Fitting a helical minibinder to a DinB-like protein from Chryseobacterium

The chemical problem at this site is covering a mixed surface. The target, a DinB-like domain-containing protein from Chryseobacterium, presents helices on which aliphatic and aromatic side chains lie among polar and charged ones. A binder has to bury the greasy parts while leaving the polar groups with a partner or access to water.

Target sequence: METKSNDIEIIKYLVFSNYKVISMNIEGISNEEAMIFPNGEANCMNWILGHLIYVRNAFLNVLGKEPVWDNEKFSFYKRGETPLNRKDELISFEELKSYLNETQSQLESKLNSIESLEPTSINDISTLSLHEIYHSGQLGYLRRILGKPGAIK

Starting binder, 66 residues: SDDLTSEELLDQIEDEVAEGIANHDFEFAERALVDFIERYEDDPDMDEDVLGFARAALPIIRRIMR

Every structure here is computed, and every verdict on binding comes from a prediction about the interface, with nothing measured.

In the starting model, the binder's first helix runs along target N123, S126, T127, L130, H131 and Y134, and its E7 forms a salt bridge with target R79. Binder H24, in a loop, meets target D7, and F26, on the second helix, meets target I10. The third helix covers target I10, Y13, L130, I133, Y134 and Q138. Each round is compared with the parent sequence, meaning the best design so far.

Round 1 makes E19->D and R63->H, and the binder bearing them is predicted to engage the target more tightly than the parent sequence does. On the first helix, E19 only grazes target N123, whereas the shorter D19 hydrogen-bonds to it. On the third, H63 lies against target Y13 as the arginine did. The new hydrogen bond is a plausible source of the gain, but neither substitution is tested alone. Both are carried forward.

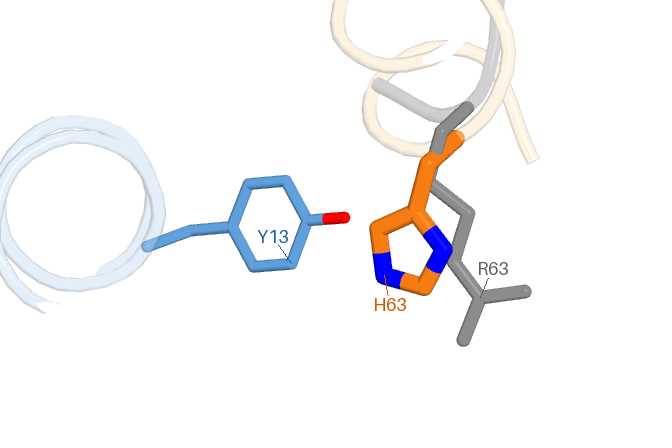
R63->H beside target Y13, with the old side chain in gray, the new one in orange and the target in blue. Throughout, dashed lines are the polar contacts of just the one model drawn; some don't hold up in repeat predictions, and the text doesn't count them.

Round 2 tries F53->L and I60->R, which make predicted binding far weaker. In the parent sequence, F53 sits against target L130, I133 and Y134, and I60 against target Y13 and I133. The variant cannot be placed reliably, so there are no new contacts to read. Leucine gives up the aromatic face and arginine brings charge to a greasy spot, and either could be costly. Neither is kept.

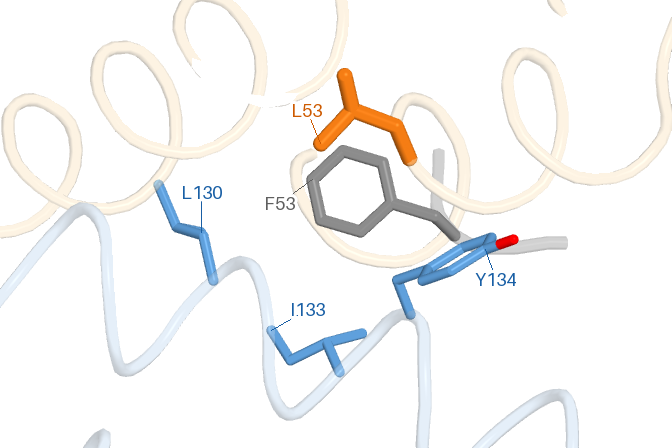
F53->L with target L130, I133 and Y134, the variant laid onto the earlier design's pose.

Round 3 is H63->Y. Should the binder carry it, its affinity is expected to hold about steady. Tyrosine rests against target Y13 just as histidine does, so the larger ring seems to add nothing useful. The parent sequence keeps H63.

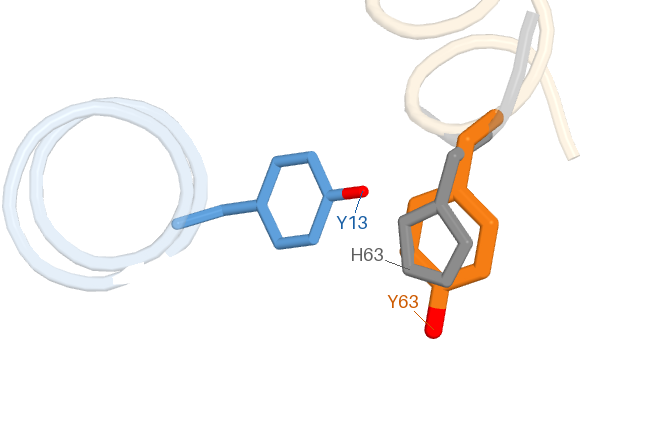
H63->Y next to target Y13.

Round 4 combines I21->M and F53->V, and what they produce in the prediction is much weaker binding, with no trustworthy placement. The parent's I21 leans on target S126, and methionine swaps that branched side chain for a longer, floppier one. Valine probably cannot span target L130, I133 and Y134 as F53 does, though the damage cannot be apportioned. Both are dropped.

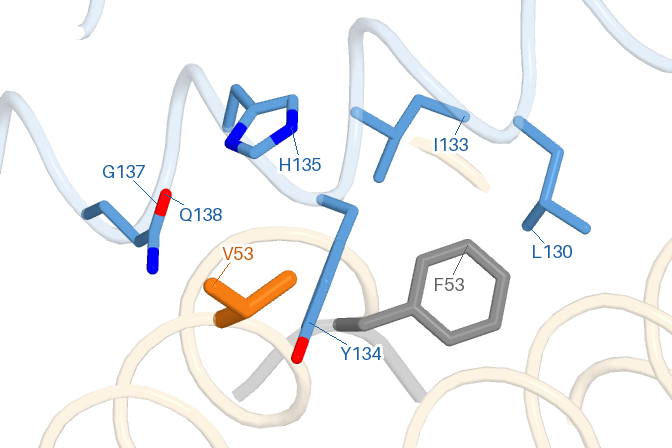
F53->V among target L130, I133, Y134 and Q138.

Round 5 pairs E14->Y with F53->V, and this binder is modelled as engaging the target far less tightly than the parent sequence. E14, on the first helix, both touches target H131 and hydrogen-bonds to it, an arrangement a bulky phenol is unlikely to reproduce. The variant has no dependable docked structure. Sharing valine with round 4 casts suspicion on position 53 without clearing Y14, and the pair is discarded.

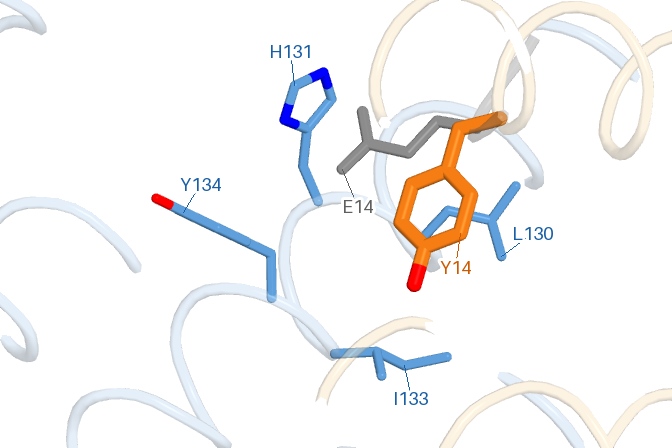
E14->Y near target L130, H131, I133 and Y134.

Round 6 introduces A56->W and H63->L, which make computed binding far weaker and leave the binder's position uncertain. A56, on the third helix, just brushes target I133. That might look like room to fill, but tryptophan may be much too large for it. Leucine also removes the ring that meets target Y13, so crowding is only one possible reading. The parent sequence stands.

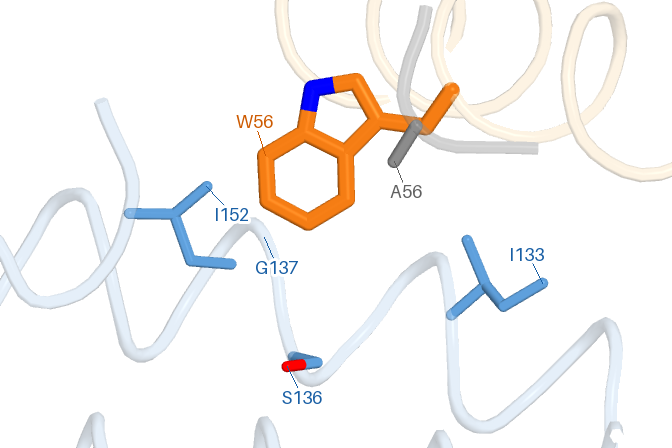
A56->W with target I133, S136, G137 and I152.

Round 7 makes E14->L and F53->Y. With these, predicted affinity falls steeply, and no convincing complex emerges. Leucine cannot form the hydrogen bond that E14 makes to target H131. Tyrosine retains the ring of F53 but adds a hydroxyl, which may be hard to satisfy among target L130, I133 and Y134. Either could account for the loss, and neither goes forward.

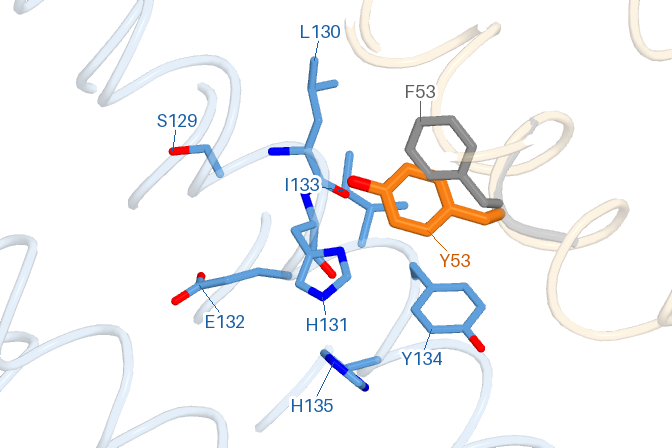
F53->Y near target L130, I133 and Y134, the variant laid onto the earlier design's pose.

Round 8 tries V17->I, and the computed result is essentially unaltered binding. Both side chains meet target L130 from the first helix. Isoleucine preserves valine's branching and hydrophobic character, and its extra carbon appears to be accommodated without benefit. V17 stays.

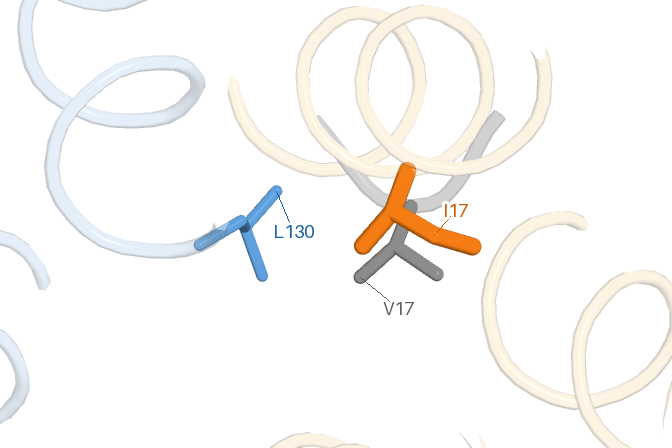
V17->I beside target L130.

Round 9 brings V17->Y and I64->E, and the binder bearing them is predicted to hold the target far less tightly than the parent sequence does. It also docks differently. Y17 lies against target Y134, where valine met L130, and E64 has no lasting contact, where isoleucine covered target I10 and Y13. A large ring may push the first helix out of place, while a carboxylate is a poor match for the nonpolar patch under the third. Both are rejected.

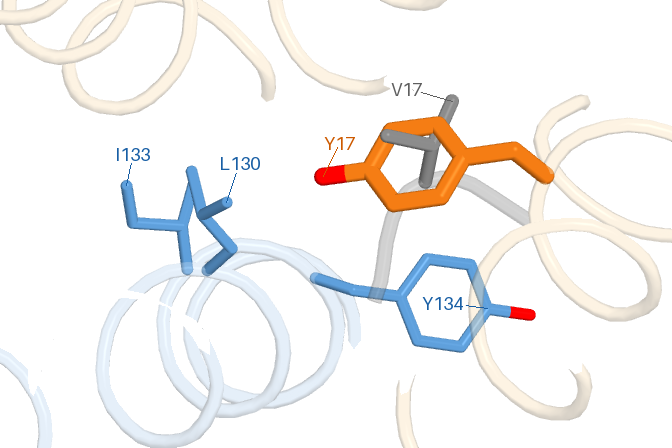
V17->Y with target L130, I133 and Y134, the old binder laid onto the new pose.

Round 10 tests V17->M and I21->V, which make modelled binding much weaker, with no reliable binding geometry. These positions are a helical turn apart and meet target L130 and S126 respectively. Both stay hydrophobic, but one grows longer and the other shorter, which suggests that shape matters here as well as greasiness. The parent sequence is unchanged.

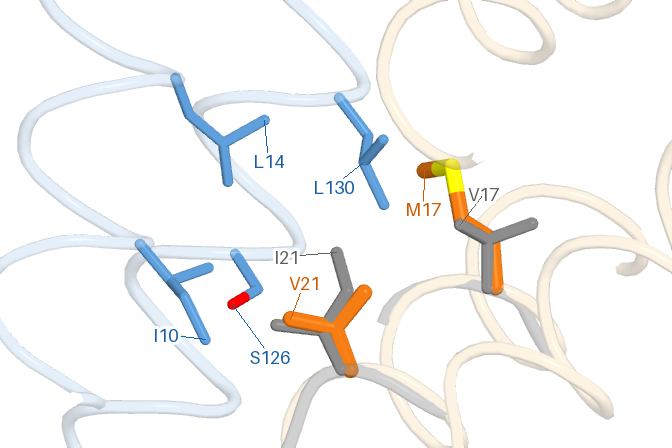
V17->M and I21->V with target I10, L14, S126 and L130, the variant laid onto the earlier design's pose.

Round 11 is A22->P. Should the binder carry it, its expected affinity drops sharply, and its placement becomes doubtful. A22 sits against target N123 near the end of the first helix. Proline lacks a backbone NH and restricts the chain, so it plausibly distorts that turn and the following loop, which carries binder H24. Alanine is retained.

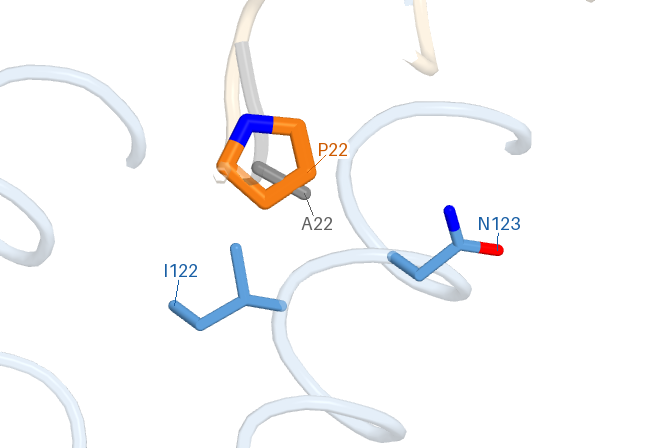
A22->P beside target I122 and N123.

Round 12 makes G52->N, and what it produces is tighter predicted binding. Neither residue holds a steady contact with the target, so the contacts do not explain this. One guess is that replacing a flexible glycine steadies the third helix right beside binder F53. N52 joins D19 and H63 in the parent sequence.

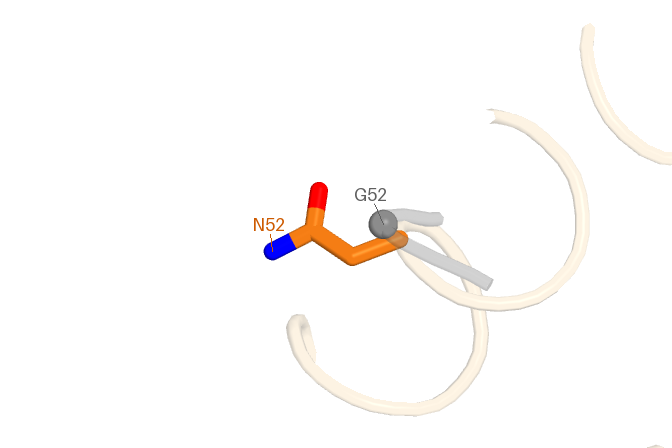
G52->N, with no target residue close enough to be drawn.

Round 13 combines E14->Q and A18->G, and this binder is computed to engage the target less tightly than the parent sequence. Q14 trades the contact with target H131 for one with L130, hydrogen-bonding to that residue's backbone. A18 nestles against target S126 and T127, whereas G18 only skims them and nearby N123 and L130. Losing the histidine partner could matter, as could losing a methyl group that fills space and favors a helix. Neither is adopted.

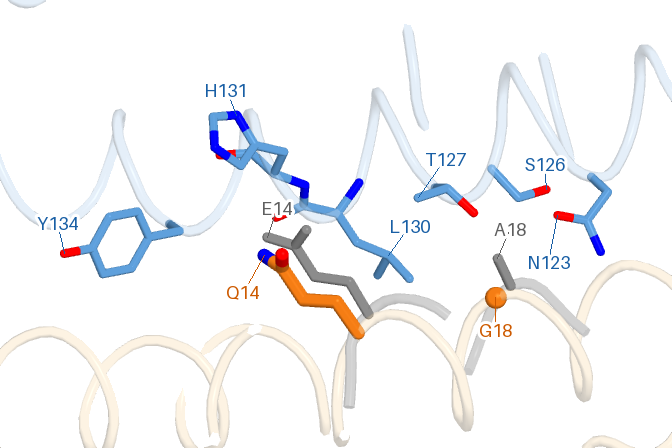
E14->Q and A18->G with target N123, S126, T127, L130 and H131.

Round 14 tries I13->L and H24->R, which leave predicted binding about the same. Binder position 13, on the first helix, stays out of steady contact either way. In the loop, H24 touches and hydrogen-bonds to target D7, and R24 forms a salt bridge with it instead. The two interactions may be worth about the same, provided L13 is not masking a difference. The parent sequence remains.

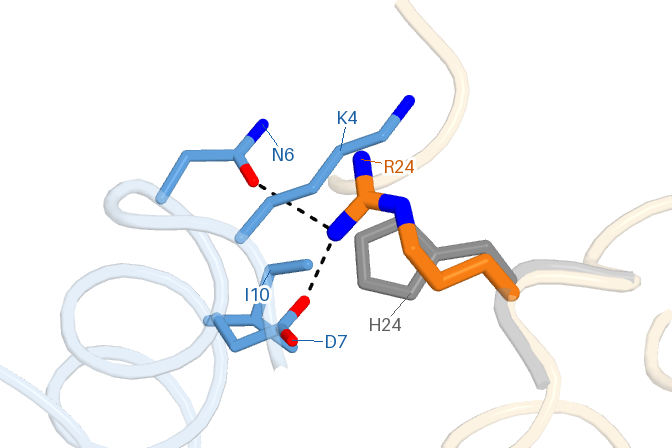
H24->R near target K4, N6, D7 and I10.

Round 15 puts A18->G together with H24->R, and with this pair the modelled affinity falls a long way. R24 again forms its salt bridge with target D7, and G18 again makes only glancing contact where alanine fitted against target S126 and T127. Since arginine is tolerated in round 14 and glycine also features in the loss in round 13, G18 is the likelier cause, although it is never tried alone. Both are set aside.

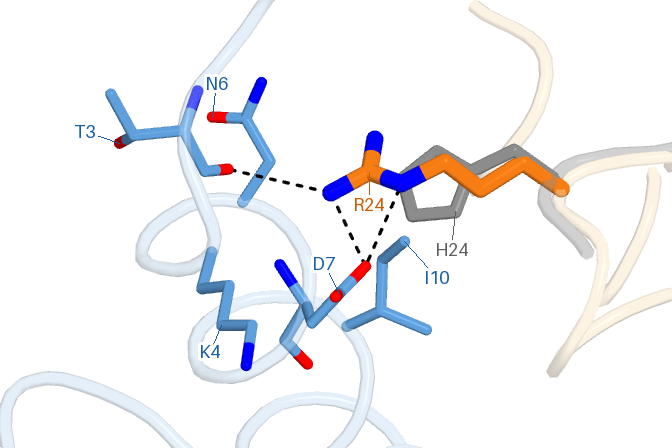
H24->R with target T3, K4, N6, D7 and I10.

Round 16 is H24->E, and the predicted result is weaker binding. The hydrogen bond to target D7 gives way to a close approach between like charges. Binder E14 picks up a contact with target L130, evidently too little to compensate. Repulsion fits the whole series at this position, since histidine and arginine can each partner an aspartate and glutamate ordinarily cannot. H24 stays.

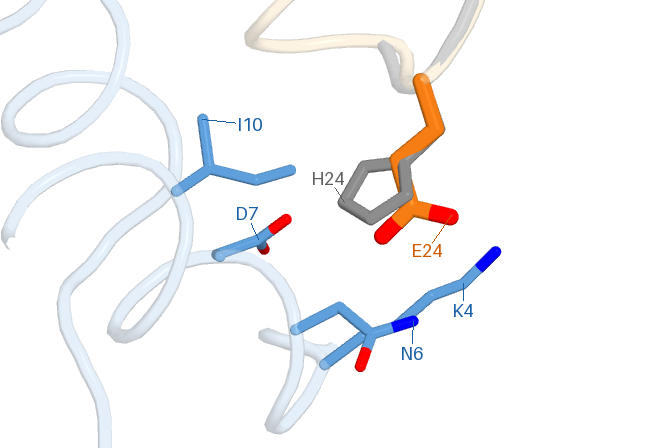
H24->E near target K4, N6, D7 and I10.

The best design overall comes from round 12 and carries E19->D, G52->N and R63->H. Its predicted binding is far better than the starting binder's, and its interface is modelled with confidence.

Final sequence: SDDLTSEELLDQIEDEVADGIANHDFEFAERALVDFIERYEDDPDMDEDVLNFARAALPIIRHIMR

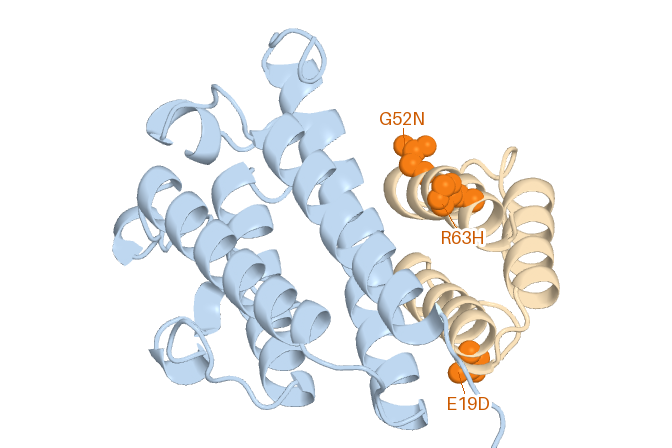
The whole final complex, with the target in pale blue, the binder in pale orange and the side chains that differ from the start as orange spheres.

For this target, the predictions favor a closely fitted hydrophobic center. That means phenylalanine at binder position 53 against target L130, I133 and Y134, valine or isoleucine at 17, isoleucine at 21, 60 and 64, and alanine at 18, 22 and 56. Every variant that replaces F53 fares far worse, but each has a second substitution, a caveat that also covers positions 18, 21, 56, 60 and 64. Histidine and tyrosine serve about equally at 63 against target Y13, and asparagine is preferred to glycine at 52 despite making no steady contact.

Around that center, the models favor matched polar partners: binder E14 for target H131, D19 for target N123, and histidine, or probably arginine, at 24 for target D7. In the final model, binder E7 and D11 also pair with target R79, D49 hydrogen-bonds to target Q138, and L10 and F26 cover target Y134 and I10 respectively, though none of those positions is varied. The clearest things to avoid are proline at binder position 22 and negative charge at 24. On the less direct evidence of paired substitutions, the predictions also disfavor glycine at 18, large rings at 17 or 56, and charge at 60 or 64.